Client: My target is a bacterial DUF1456 domain-containing protein. The site spans helices and loops, with isoleucines and prolines among many lysines and arginines.

Target: MKNNDILRRLRYVFDFNDTKMIAIFRHADLSVNREQVSAWLKKDDAEDFVNCNDFTLASFLNGLIVERRGKREGPLPEAEKKINNNIILKKLKIALAFQAEDLLRVLSLAGFRLSKHELSAFFRKADHKHHRQCKDQVIRNFLQGLQQELRPQSHVDQRDSLDAGKPKAYHWPRS

Starting minibinder: GAQELLEELLEQLIEEGEVFGKGYLFYMADDTREELFSKAREQGISDERAQEMFEYIESIARKKFLN

A model of the two together, with the target as the first chain:
């Protein structure tokens, strides 16, 4: 799964516009413009596609934590130059203020079963004997489940005429 | 019991701090607090005792990551 796919899914799931995307990057001290954001959001078969590198995605995820949780005590960490799905999942967990049970619930919405012990293995240090690599399948199903929870009418271009095309407001579970 | 819960959550917070660094420590500490109170109530540990346990966890994390 490419970083561009993750960025595109997050924009859709949270219903961000380009202005909000730019503001999120700035929370992580990365100044970007609308043209860069637009190019990263292209599919990889588009002529003007630009690859979203690991540092760019890590910066966005750090910015998302600040956007959703507010600025906290201490310095902001620098975004990692290299990331993996374990780091991506952890940053999303922090941004959403999710507990393990929330992650499992969201995965189950996509039909993906995972035990609490298997999930905890993703959050061990990379050199820990019980560390488990988080595969693309986990990230894909998590983003799918999150989309279903946050945008229940959004995975199809069906607008109920009684709803006048308005999307439902986000409804965030408390953790 | 309470000692096992304390040790588990402290280890978790320390490991997360090592992965992400001190800039996100207090987001992770807030999440640890939420988990501690939830699990403490399930085990019959008072809110007062759980607060003492969290203050200990946070003090250890501060010393390890902010010094």
């Amino acid at each position: 799964m490419k970083n561009n796919d993750i960025l595109r899914r997050l924009r859709y799931v949270f219903d961000f516009n380009d202005t909000k995307m730019i503001a999120i990057f700035r929370h992580a001290d990365l100044s970007v413009n609308r043209e860069q954001v637009s190019a990263w959001l292209k599919k990889d078969d588009a002529e003007d596609f630009v690859n979203c590198n690991d540092f760019t995605l890590a910066s966005f995820l750090n910015g998302l934590i600040v956007e959703r949780r507010g600025k906290r005590e201490g310095p902001l960490p620098e975004a990692e130059k290299k990331i993996n799905n374990n780091i991506i999942l952890k940053k999303l967990k922090i941004a959403l203020a999710f507990q393990a049970e929330d992650l499992l619930r969201v995965l189950s919405l996509a039909g993906f079963r995972l035990s609490k012990h298997e999930l905890s293995a993703f959050f061990r240090k990379a050199d820990h004997k019980h560390h488990r690599q988080c595969k693309d399948q986990v990230i894909r199903n998590f983003l799918q489940g999150l989309q279903q929870e946050l945008r229940p009418q959004s995975h199809v271009d069906q607008r109920d005429s009684l709803d006048a095309g308005k999307p439902k407001a986000y409804h965030w579970p408390r953790s | 019991g309470a000692q096992e819960l304390l040790e588990e959550l402290l280890e978790q917070l320390i490991e997360e701090g090592e992965v992400f660094g001190k800039g996100y420590l207090f987001y992770m500490a807030d999440d640890t607090r939420e988990e501690l109170f939830s699990k403490a109530r399930e085990q019959g540990i008072s809110d007062e005792r759980a607060q003492e346990m969290f203050e200990y966890i946070e003090s250890i994390a501060r010393k390890k990551f902010l010094n």

Consultant: All structures and effects here come from comparing computed models, not from measurement. Each variant mutates the binder and is judged against the reference, the best design so far.

Client: Gly17, in the first helix, has no steady target contact. Is Gly17Thr expected to enhance or reduce affinity?

Consultant: It is expected to enhance it greatly, and becomes the reference. Thr17 makes no steady contact either, but binder Phe20 gains packing against target Phe123. Replacing a flexible glycine may steady the helix.

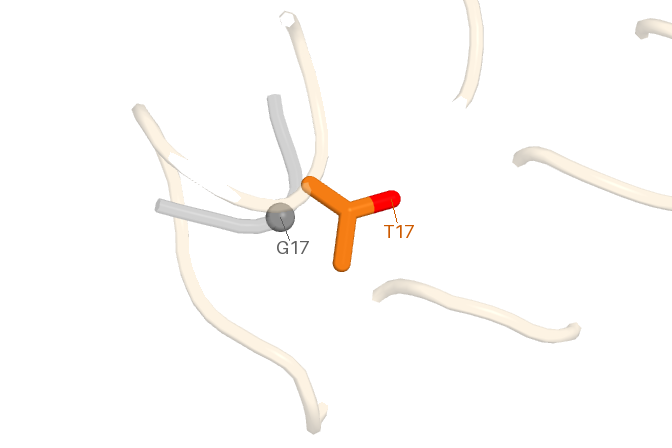
Gly17Thr, old residue gray and new orange; target residues, otherwise blue, are too distant to draw. Dashes in these pictures mark polar contacts in a single prediction; a bond that most other predictions lack is treated as absent in the text.

Client: Glu34, in the second helix, grazes target Gln99. Tell me plainly whether Glu34Trp helps or harms binding.

Consultant: It harms predicted binding. Trp34 lies against target Gln99 and Arg174, but binder Glu16 loses its salt bridge to target Lys90, possibly outweighing that gain.

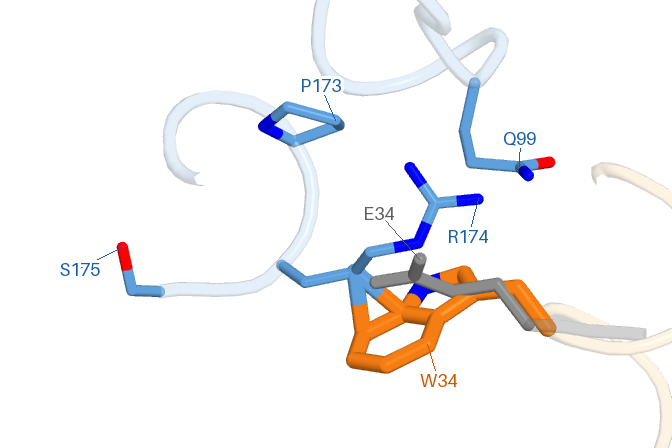
Glu34Trp with target Gln99, Pro173, Arg174 and Ser175.

Client: Neighbouring Glu35 also brushes target Gln99. Which binds more strongly, Glu35Thr or the reference?

Consultant: The reference, by prediction. Thr35 hydrogen-bonds to target Gln99, but binder Glu16 loses its bridge and binder Phe20 leaves target Phe123, which may cost more.

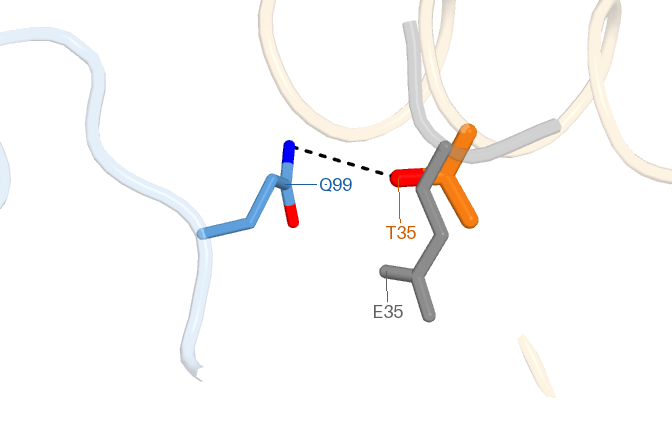
Glu35Thr with target Gln99.

Client: Lys22, early in the second helix, rests on target Pro75. How does Lys22Tyr affect the bound state?

Consultant: The modelled bound state is destabilised. Tyrosine rests on the same proline, so the contacts don't explain the loss.

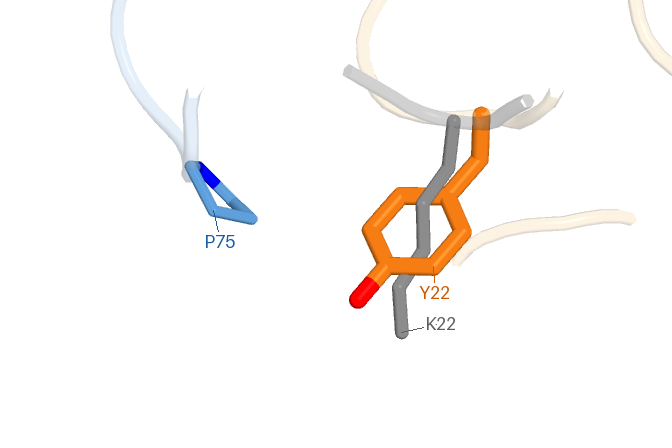
Lys22Tyr with target Pro75.

Client: In the first helix, Glu15 forms a salt bridge with target Arg124, and Phe20 touches target Lys90 and Phe123. What do Glu15Leu and Phe20Ile together do to affinity?

Consultant: Nothing meaningful; predicted affinity holds steady and the reference stays. Leu15 has no lasting contact, while Ile20 meets target Ile87, Lys90 and Ile94. New hydrophobic packing may offset the lost bridge.

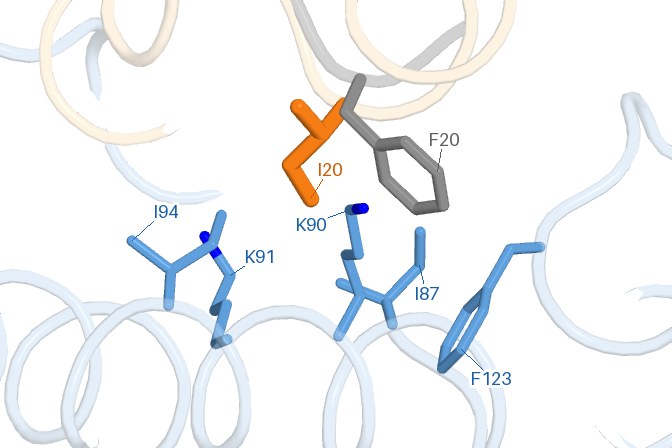
Phe20Ile with target Ile87, Lys90, Lys91, Ile94 and Phe123.

Client: Phe20Gln with Glu34Asp replaces that same ring and the glutamate skimming target Gln99. Should I expect enhanced or reduced affinity?

Consultant: Expect it greatly reduced. Gln20 touches target Lys90, with a backbone hydrogen bond, but not Phe123. Asp34 has no steady partner, and binder Glu16 loses its bridge. Lost hydrophobic packing is plausible, though this pair alone cannot assign blame.

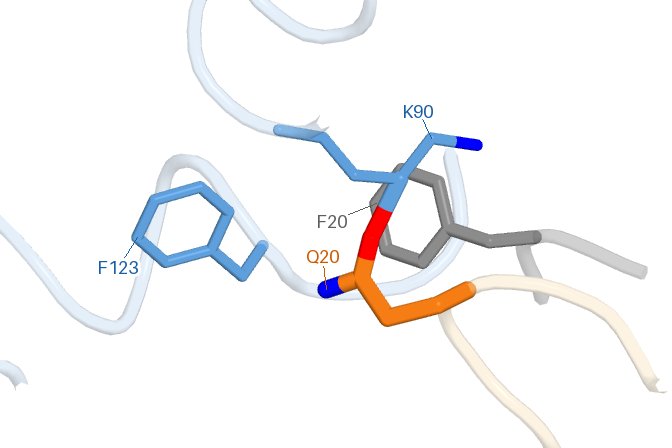
Phe20Gln with target Lys90 and Phe123.

Client: Glu15 pairs with target Arg124, and second-helix Gly23 lightly contacts target Pro75, Leu76 and Pro77. Does Glu15Trp with Gly23Ile help or harm?

Consultant: It harms predicted binding severely. No reliable bound arrangement emerges, so there are no contacts to interpret. Either larger side chain could be responsible.

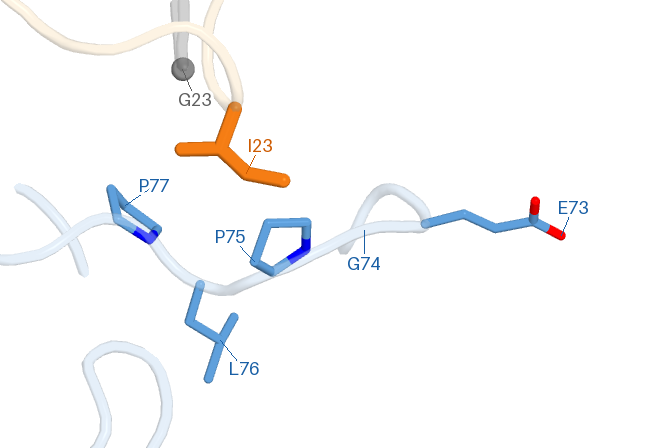
Gly23Ile with the target loop from Glu73 to Pro77.

Client: Second-helix Tyr27 sits against target Ile65, Arg69, Arg72 and Ile94, and hydrogen-bonds to target Gly70's backbone. Rank Tyr27Phe against the reference.

Consultant: The reference is predicted to bind more strongly. Phe27 keeps the packing and adds target Pro77, but loses the Gly70 bond, suggesting that the hydroxyl matters.

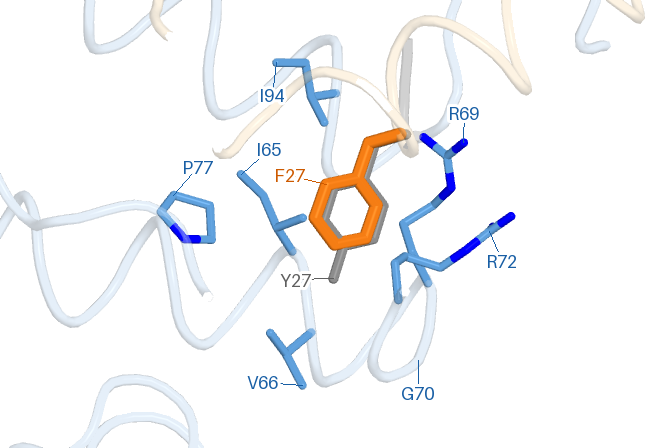
Tyr27Phe with target Ile65, Arg69, Gly70, Arg72, Pro77 and Ile94.

Client: First-helix Glu16 bridges to target Lys90. How would you characterise the impact of Glu16Trp on the bound state?

Consultant: It is strongly destabilised in the model. Trp16 contacts target Lys90 and Phe123, bonding to the latter's backbone, but probably cannot compensate for the lost charge pair. Binder Phe20 also loses its contact with that phenylalanine.

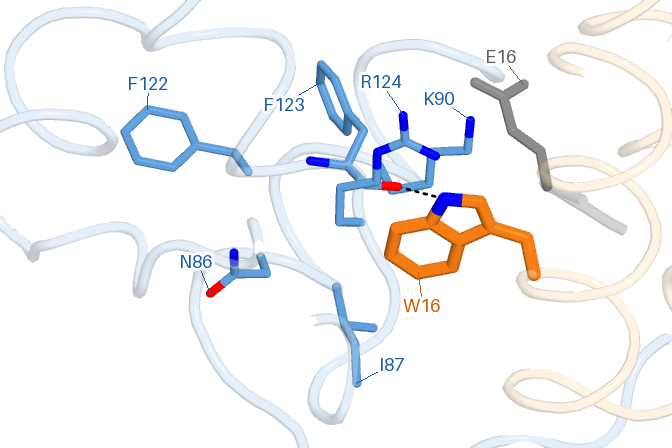
Glu16Trp with target Ile87, Lys90, Phe123 and Arg124.

Client: First-helix Glu11 has no steady contact in the reference, and second-helix Phe26 leans on target Arg72 and Glu73. What do Glu11Asp and Phe26Glu do to affinity?

Consultant: They raise predicted affinity, and both join the reference. Asp11 still lacks a partner, while Glu26 keeps target Arg72 and hydrogen-bonds to target Gly74's backbone. A polar side chain may suit this loop, but neither mutation is tested alone.

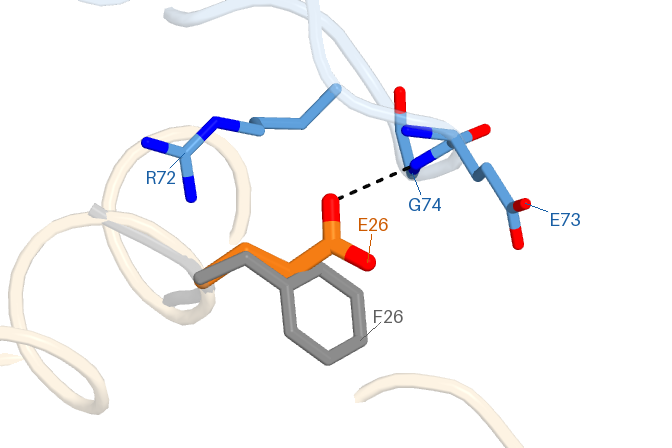
Phe26Glu with target Arg72, Glu73 and Gly74.

Client: Lys22 still rests on target Pro75. Is Lys22Asn expected to be affinity-enhancing or affinity-reducing?

Consultant: Expected to be sharply reducing. Asn22 keeps no steady contact, probably because it lacks lysine's long hydrocarbon stretch to lay against the proline.

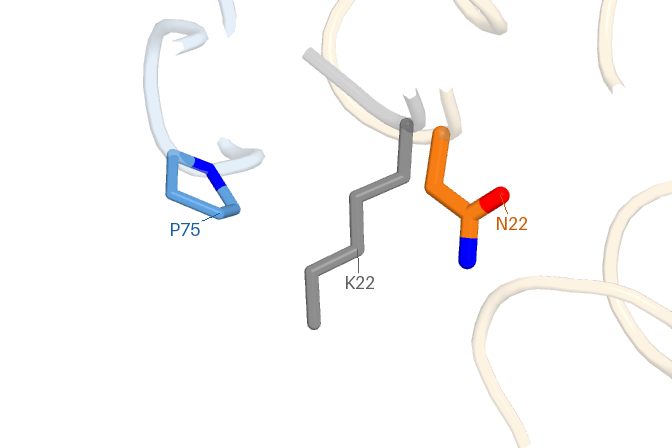
Lys22Asn with target Pro75.

Client: Gly23 just grazes target Pro75, Leu76 and Pro77. Plainly, does Gly23Ile alone help or harm?

Consultant: It greatly harms predicted binding. Ile23 touches both prolines, but binder Lys22 loses target Pro75 and binder Glu16 loses its bridge. The bulk may wedge the partners apart, which could also explain the result with Glu15Trp.

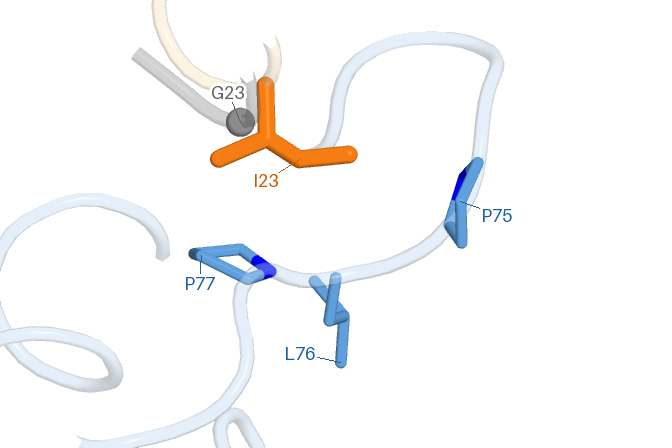
Gly23Ile with target Pro75, Leu76 and Pro77.

Client: Glu34 scarcely reaches target Gln99. How does Glu34Asp alone rank against the reference?

Consultant: They look equivalent in the predictions, so the reference stays. Asp34 makes the same marginal contact. That points to Phe20Gln as the likelier cause of their joint loss.

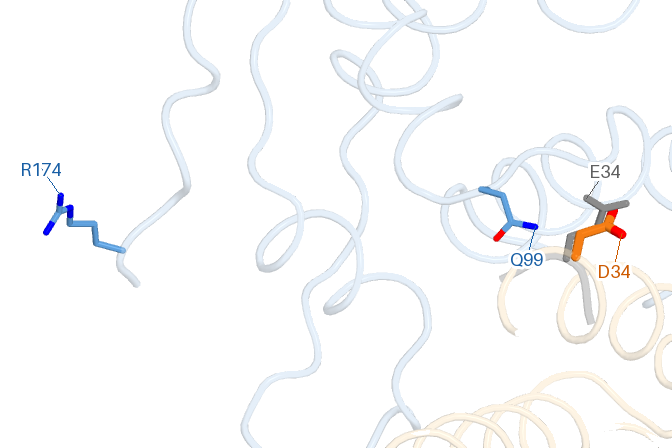
Glu34Asp with target Gln99 and Arg174.

Client: Glu26 touches target Arg72 and bonds to target Gly74's backbone. What is the impact of Glu26Gln on the bound state?

Consultant: Its computed stability is essentially unaltered, and Glu26 stays. Gln26 keeps target Arg72 and bonds to target Glu73's backbone instead, so negative charge seems dispensable here.

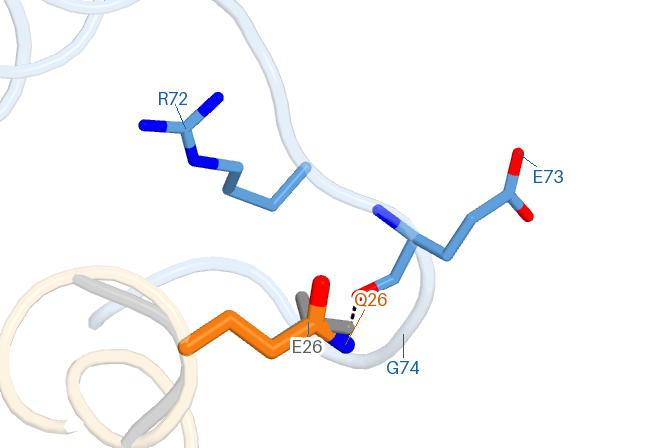
Glu26Gln with target Arg72, Glu73 and Gly74.

Client: Second-helix Tyr24 contacts target Pro77, Lys91 and Ile94, hydrogen-bonding to the lysine. What does Tyr24Leu do to affinity?

Consultant: It raises predicted affinity and becomes the reference. Leu24 keeps only target Pro77 and Ile94, while binder Glu15 and Glu18 gain contacts with target Lys125. The smaller hydrophobic side chain may fit better, letting the first helix settle.

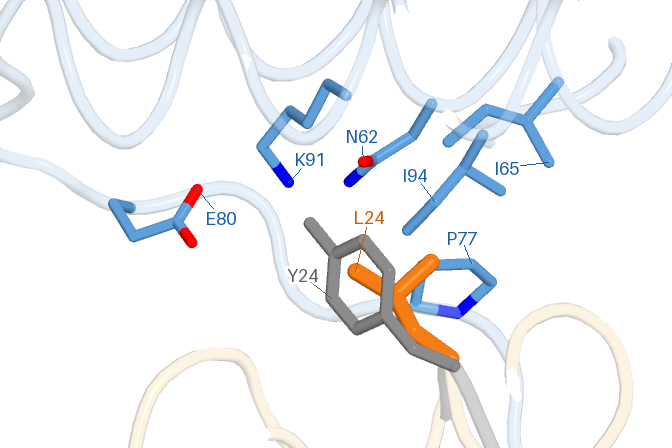
Tyr24Leu with target Ile65, Pro77, Lys91 and Ile94.

Client: Gly23 skirts target Pro75, Leu76 and Pro77. Is Gly23Met expected to enhance or reduce affinity?

Consultant: Expected to reduce it greatly. The binder can no longer be placed reliably. As with isoleucine, there is probably too little room beside the loop.

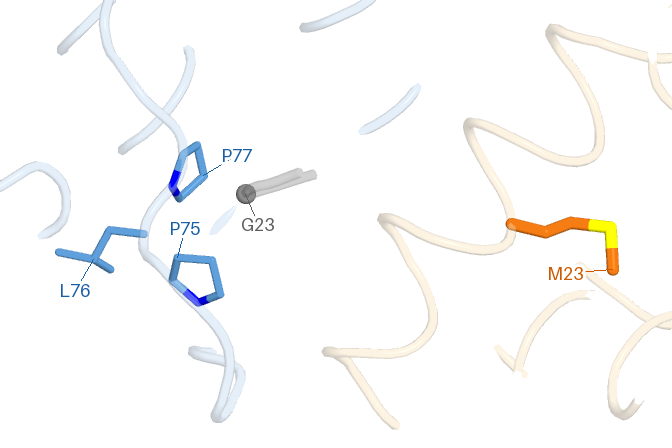
Gly23Met, laid onto the reference's pose, with target Pro75, Leu76 and Pro77.

Client: Which design is best overall?

Consultant: The one carrying Glu11Asp, Gly17Thr, Tyr24Leu and Phe26Glu. It is predicted to bind far better than the start, with a confidently modelled interface.

Its sequence: GAQELLEELLDQLIEETEVFGKGLLEYMADDTREELFSKAREQGISDERAQEMFEYIESIARKKFLN

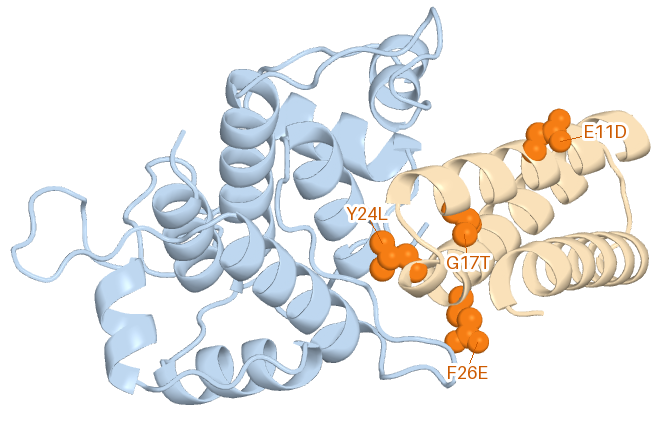
The final complex, target pale blue and binder pale orange, with side chains that differ from the start as orange spheres.

Client: What does this target want from a binder?

Consultant: The predictions favor a hydrophobic centre bordered by acids. Binder Phe20, Leu24, Tyr27 and Met28 cover the target's isoleucines. Binder Glu15, Glu16, Glu18, Asp30 and Asp31 pair with target Arg124, Lys90, Lys125, Arg72 and Arg69, respectively, though the last three acids and Met28 are never varied.

On the binder, they favor glutamate at 16, threonine over glycine at 17, probably a hydrophobic residue at 20, lysine at 22, leucine at 24, probably a polar hydrogen-bonding residue at 26, and tyrosine with its hydroxyl at 27. They disfavor bulk in place of Gly23, tryptophan at 34, threonine at 35, and new contacts that come at the expense of Glu16's salt bridge.